# Nanobody variants against a putative cobalt-precorrin-6B methyltransferase

The target was a putative cobalt-precorrin-6B C(15)-methyltransferase (decarboxylating) from Methanosarcinales.

Target sequence, possibly one domain of the protein: MGLRGVPTKEEVLAIALFKLALKGDDIVLDIGCGTGTVSLAVSNYVKKVVAIDRRREAIDVASAKIRGSENIELMEGEAKDLIPEIKSFNKAFVGGTGGLEDVLKLIRRCETIVVNAARIEVASQAVETMKDLRIFKEALIINVSKSYDLAGGIAFRSLNPVFMVVGGCL

Starting nanobody, numbered sequentially like the target: QVQLQESGGGLVQPGGSLRLSCIASGRPYIIYRMGWFRQVPGKERTFVSGITANGGNTYYVNSVKGRFTISRDRAKNTVYLQMNSLKPEDTAVYYCAARGLTEGYQYWGQGTQVTVSS

Co-folded model of the target and the binder:
Amino acid sequence: MGLRGVPTKEEVLAIALFKLALKGDDIVLDIGCGTGTVSLAVSNYVKKVVAIDRRREAIDVASAKIRGSENIELMEGEAKDLIPEIKSFNKAFVGGTGGLEDVLKLIRRCETIVVNAARIEVASQAVETMKDLRIFKEALIINVSKSYDLAGGIAFRSLNPVFMVVGGCL
Amino acid sequence: QVQLQESGGGLVQPGGSLRLSCIASGRPYIIYRMGWFRQVPGKERTFVSGITANGGNTYYVNSVKGRFTISRDRAKNTVYLQMNSLKPEDTAVYYCAARGLTEGYQYWGQGTQVTVSS
């Protein structure tokens, strides 16, 4: 059985990369990294990615996938416990984590934070926490519909929406 | 959909140099990173060096830092590995590899033999 959870869709990833505004000297956290999709993409633009997931299955899949991408460091554990051990970072992507409020407090100094959430409750918590921390910038609802063949023509299938919350310290 | 073709392997004495080349064809525009791996018989392929498609970042395994240099000619869709100060432990089949934006390395060349021997 593979990992539970859905890899970040390429359209959502493109928006996330745009919002992160990556620079070559950035050190980026990928919190709730899953199979490593975001980490692999970000690694092409930055100095280093530190990818965190509490699930051993996720770390095992990600480790195999990122072989040869030497600027990605994988860490297994709870993000709230691991982040204090990380020497330096200035941007973060949050794809899923326990203790979201605590995690946002730990990364509040980041220049840019992007939170992807499948559930409105999680997005609402991110917005509220970022406002309390005075780092909230914007929130987006991202809807994508993709074509498929149907009876010799083109029909569209809507993907589940993604809620993206953008924040950061200026 | 991406084909990779290596060249430049051969036999060289310790301390010598070789330059490997890898030409990408098919759909080279989907490549976001290219690299070199090497394989000794009976062992898994191991990473040697990598370069991003835009040439902005280069990566090396510690054992080759300072001796190997990876570079890219975008106009020719070609990646080079300049190997200097070669040692017997560098003897291996060298594979060119490529990956897309969110994928691990999944496109591979056929390999070129490098032998460092007296």

Nothing was tested at the bench; all structures and effects on binding are computed predictions.

## 1. Y105W

The starting nanobody served as the first reference. Its Y105, in CDR3, rested against the target's loop residue G68. In the Y105W variant, the predicted hold on the target was weaker. No reliable binding arrangement emerged, perhaps because the larger indole did not fit where the tyrosine ring had lain.

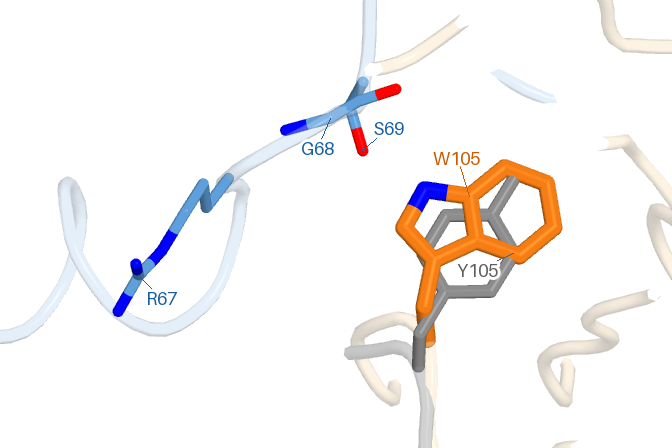
Y105W near target R67, G68 and S69, with the old side chain gray, the new one orange and target residues blue. The close-ups each come from a single predicted structure, whose polar contacts are dashed; the text goes by what most predictions agree on, which may be fewer bonds.

## 2. Y59R

The binder was altered by Y59R in CDR2, where the tyrosine had touched target N71. Its modelled grip was thereby loosened. The arginine hydrogen-bonded to the backbone of target V46 and K47 and lay against K47 and E70. Binder R33 gained a salt bridge to target E70 but lost its hydrogen bonds to S43, while binder R99 lost its bond to target S69. The new contacts apparently did not repay that disruption.

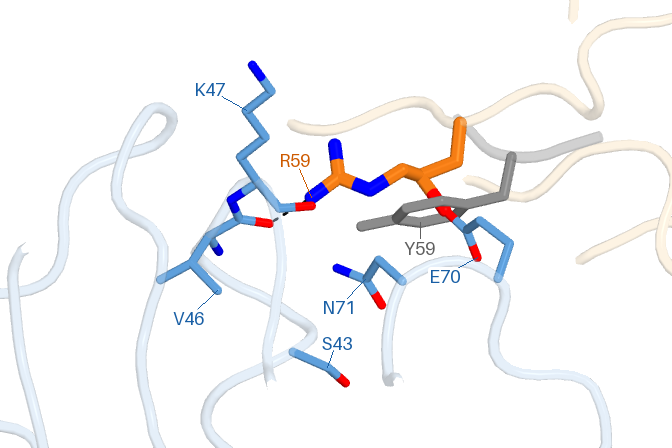
Y59R with target S43, V46, K47, E70 and N71.

## 3. L101K

L101 in CDR3 sat against the target's helical A41 and Y45 and shared a backbone hydrogen bond with A41. As far as predicted binding went, L101K was detrimental. The variant could not be placed with confidence, plausibly because a charged amine suited this largely nonpolar patch poorly.

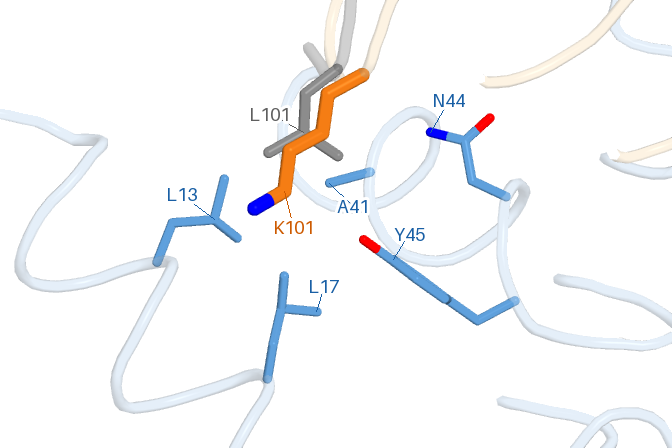
L101K with target L13, L17, A41, N44 and Y45.

## 4. L101I

The same leucine, beside target A41 and Y45, was replaced by its isomer. In the L101I variant, the computed hold was weaker, and the binding position was again uncertain. Hydrophobicity alone seemed insufficient: isoleucine branches closer to the backbone, which may have spoiled the fit or the hydrogen bond to A41.

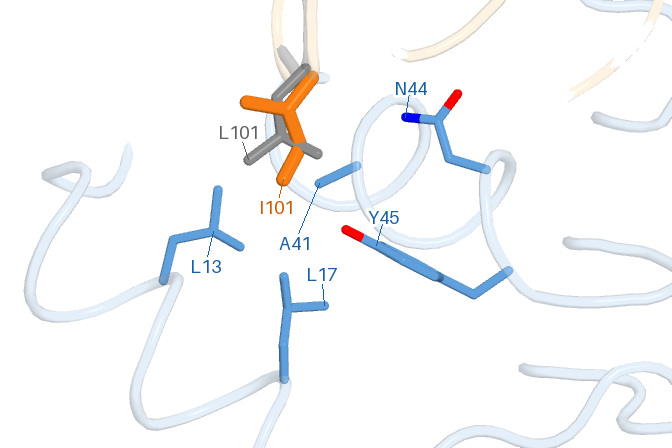
L101I with target L13, L17, A41, N44 and Y45.

## 5. P28T/Y32K

The binder was altered by P28T/Y32K in CDR1, where P28 had no lasting target contact and Y32 only grazed target N44 and Y45. Its predicted grip stayed about as it was. T28 likewise made no lasting contact, while K32 leaned on target N44. Neither position seemed to contribute much in this background, and the starting design remained the reference.

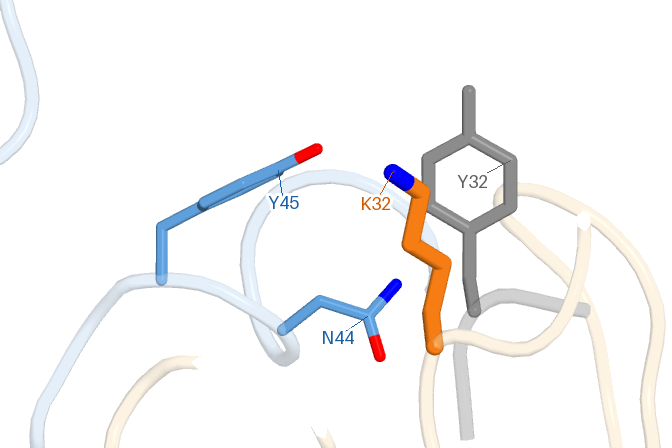
Y32K with target N44 and Y45.

## 6. T52G

T52 in CDR2 lay against the target's helical N44. For predicted binding, T52G was detrimental, and no convincing complex was obtained. Glycine removed the side chain that met N44 and probably made the loop more flexible as well.

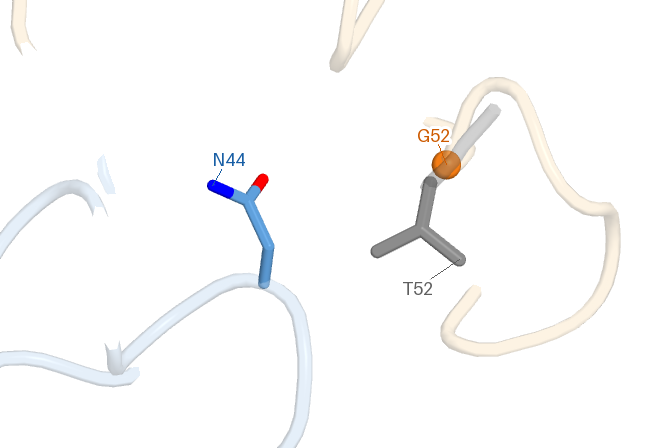
T52G with target N44.

## 7. R33A/G100S

R33 in CDR1 hydrogen-bonded to the side chain and backbone of target S43, while G100 in CDR3 had no persistent contact. In the R33A/G100S variant, the predicted hold was stronger, and it became the reference.

The backbone of A33 hydrogen-bonded to target N44, which S100 brushed. Binder Y32 and A53 also settled against N44, with A53 adding a backbone-to-backbone hydrogen bond, although binder R99 stopped leaning on target L40. Removing the long arginine may have let the loops approach the helix more closely, but neither replacement was tested alone.

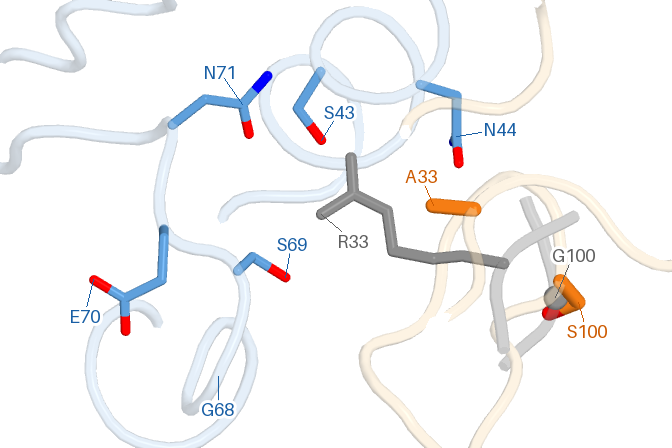
R33A/G100S with target S43, N44, G68, S69, E70 and N71.

## 8. Y32K/G56D

Y32 now lay against target N44 and Y45, whereas G56 in CDR2 made no regular contact. The binder was altered by Y32K/G56D, and its modelled grip was loosened.

K32 only skimmed target N44, and D56 found no steady partner. Binder R99 gained contact with target L40 and a hydrogen bond to N44, but binder A33 and A53 lost their backbone bonds to N44, and A53 its close contact too. Unravelling of that arrangement probably explained the loss.

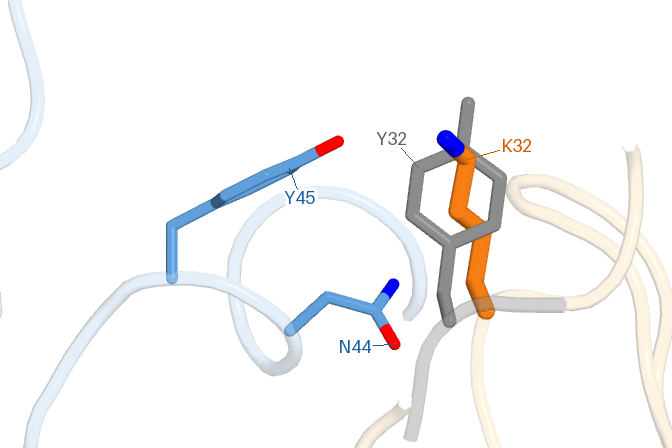
Y32K with target N44 and Y45.

## 9. G56D

G56, which had no regular target contact, was next replaced alone. For predicted binding, G56D was strongly beneficial, and it was carried into the reference.

D56 rested on the target's loop residue G24, while binder L101 lost contact with target Y45. These contacts hardly explained so large a gain, though aspartate may have steadied CDR2. The comparison also pointed to Y32K as the liability in the previous variant, suggesting that the ring mattered once it lay against the helix.

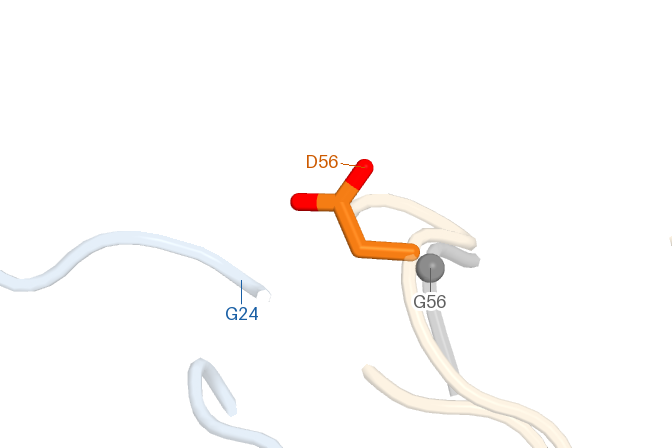
G56D with target G24.

## 10. Y59Q/R99Y

In the current reference, Y59 touched target E70 and N71 and hydrogen-bonded to N71 and the backbone of V46 and K47. R99 in CDR3 hydrogen-bonded to target S43 and the backbone of L40. In the Y59Q/R99Y variant, the predicted hold was much weaker, with no dependable placement. Glutamine lacked the ring and tyrosine lacked arginine's multiple hydrogen-bond donors, so either replacement could have been responsible.

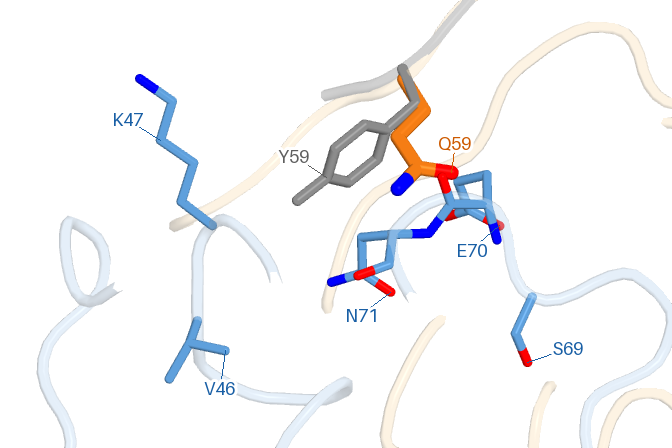
Y59Q, laid onto the earlier design's pose, with target V46, K47, S69, E70 and N71.

## 11. I51Y/T102A

The binder was altered by I51Y/T102A, where I51 in CDR2 had just reached target E70 and T102 in CDR3 had sat against target T37. Its computed grip was greatly loosened.

Y51 made no lasting contact, and A102 only grazed target L13, T37, L40, A41 and K65. Binder F47, N54 and R99 gained contacts with target G68, Y45 and L40, respectively. However, binder A33 and A53 lost their backbone bonds to target N44, and A53 left Y45. Either the bulkier residue at 51 or the smaller one at 102 may have shifted the loops.

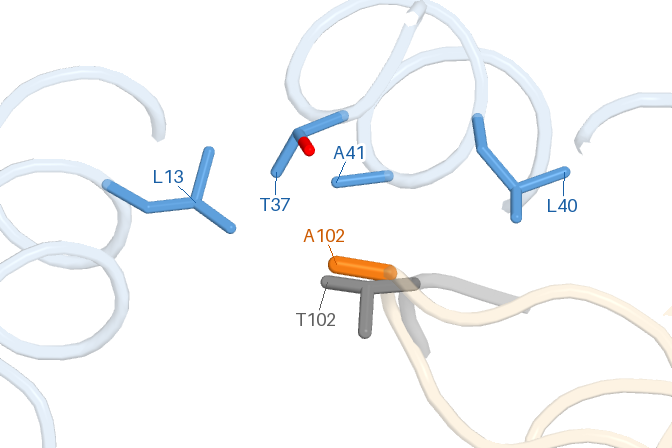
T102A with target L13, T37, L40 and A41.

## 12. E103S/G104Q

In CDR3, E103 and G104 both lightly touched target L40 and K65, and G104 also brushed S69. As far as predicted binding went, E103S/G104Q was beneficial, and this variant became the reference.

S103 remained marginal, but Q104 nestled against target L40, I66 and S69 and hydrogen-bonded to the backbone of R67. Binder L101 gained contact with target L17, while binder Y59 lost its bond to the backbone of target V46. Glutamine plausibly filled space that glycine had left empty, although its effect was not separated from that of E103S.

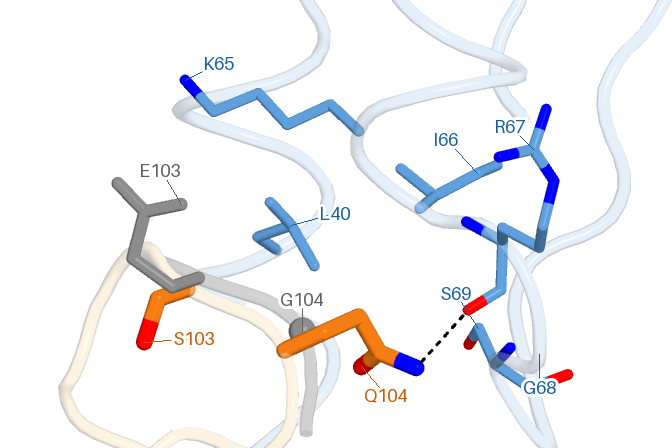
E103S/G104Q with target L40, K65, I66, R67, G68 and S69.

## 13. N57L/Y105L

N57 in CDR2 hydrogen-bonded to the backbone of target G24 and lay along K47. Y105 by now rested against target E70 and hydrogen-bonded to it. In the N57L/Y105L variant, the modelled hold was far weaker, and no trustworthy complex emerged. Leucine side chains could make neither hydrogen bond, a likely cost at one or both positions.

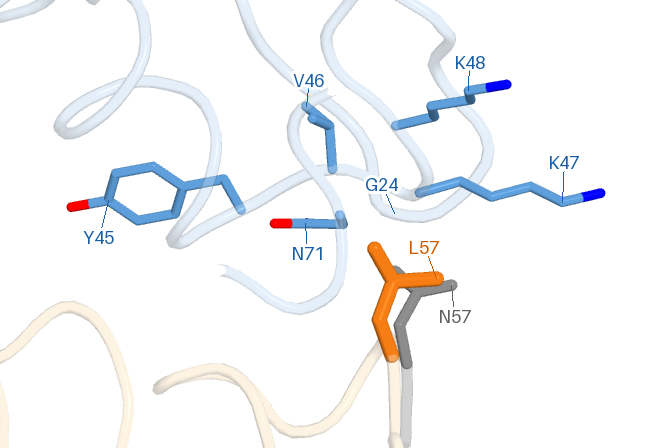
N57L, laid onto the earlier design's pose, with target G24, Y45, V46, K47, K48 and N71.

## 14. Y105N

The binder was altered by Y105N alone, removing the tyrosine that met target E70. Its predicted grip was sharply loosened, and its position was unresolved. Asparagine can donate hydrogen bonds, but probably lacked the reach and flat surface of tyrosine.

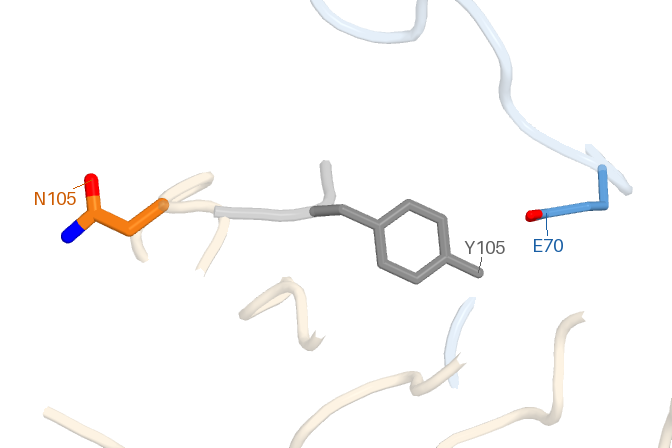
Y105N, laid onto the earlier design's pose, with target E70.

## 15. T52S/L101G

T52 touched target N44. L101 lay against target L17 and A41, and its backbone hydrogen-bonded to A41 and N44. For computed binding, T52S/L101G was severely detrimental, leaving no credible placement. Both replacements trimmed nonpolar surface from positions that had already proved sensitive, and their shares of the loss could not be separated.

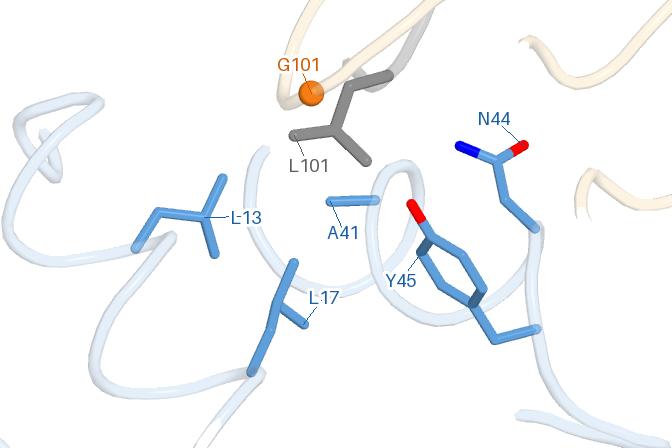
L101G with target L13, L17, A41, N44 and Y45.

## 16. Y105M

Y105, the hydrogen-bond partner of target E70, was replaced by methionine. In the Y105M variant, the predicted hold was much weaker, with no settled binding arrangement. A flexible nonpolar chain apparently could not stand in for a rigid ring bearing a hydroxyl.

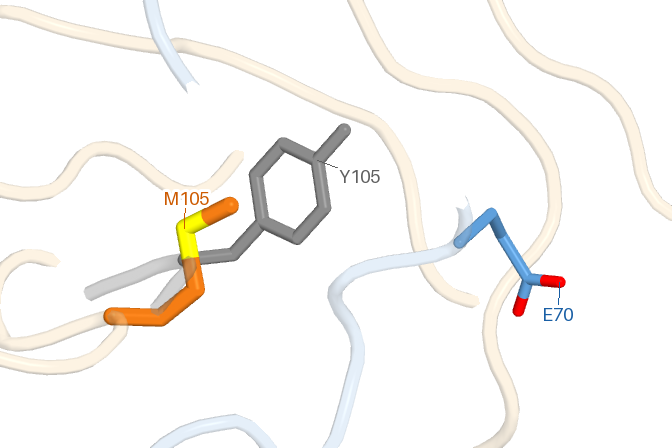
Y105M with target E70.

## 17. Y105K

The binder was altered by Y105K, placing a positive charge where tyrosine had met the acidic target E70. Its modelled grip was greatly loosened, and it could not be reliably positioned. A salt bridge was chemically possible, but the series suggested that tyrosine's particular shape and hydroxyl mattered more than opposite charge.

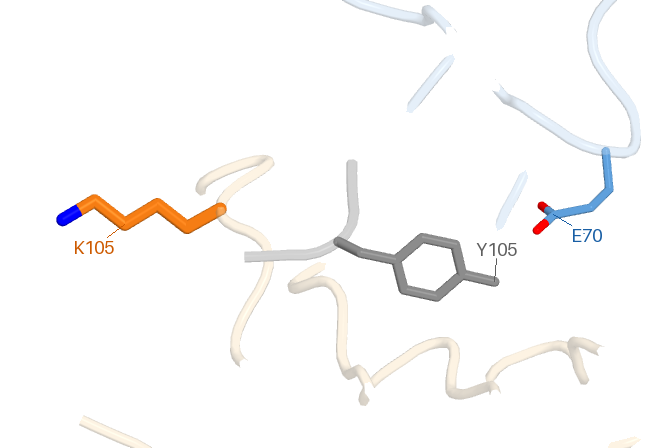
Y105K, laid onto the earlier design's pose, with target E70.

## The final design and what the target favors

The best design was variant 12, carrying R33A/G56D/G100S/E103S/G104Q. It was predicted to bind far better than the starting nanobody, with a confidently modelled interface.

Final sequence: QVQLQESGGGLVQPGGSLRLSCIASGRPYIIYAMGWFRQVPGKERTFVSGITANGDNTYYVNSVKGRFTISRDRAKNTVYLQMNSLKPEDTAVYYCAARSLTSQYQYWGQGTQVTVSS

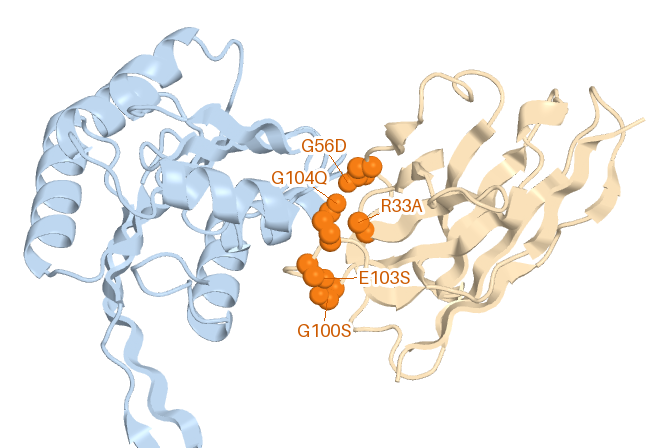
The whole final complex, with the target pale blue, the binder pale orange and side chains that differ from the start as orange spheres.

The predictions favored a close fit to the target helix spanning L40 to Y45. Binder A33, A53 and L101 hydrogen-bonded to target N44 through their backbones, with binder Y32 and T52 alongside. The preferred side chains were an aromatic at 32, a small residue at 33 (tested only with S100) and threonine at 52. In CDR3, they were leucine at 101 for target L17 and A41, arginine at 99 for target L40 and S43, and threonine at 102 for target T37, though the last two were only changed in pairs.

At the flanking target loops, the predictions favored polar side chains of suitable reach: binder D56 and N57 at target G24, Q104 beside target I66 to S69, and tyrosines at 59 and 105 around target E70 and N71. The evidence for N57 and Q104 also came from paired replacements.

The predictions argued against replacing Y105, even with another aromatic, against shrinking T52, and against charge, altered branching or glycine at 101. They also disfavored trading the binder's interface tyrosines for positive charges, and variants that gained scattered contacts while giving up the backbone hydrogen bonds to target N44.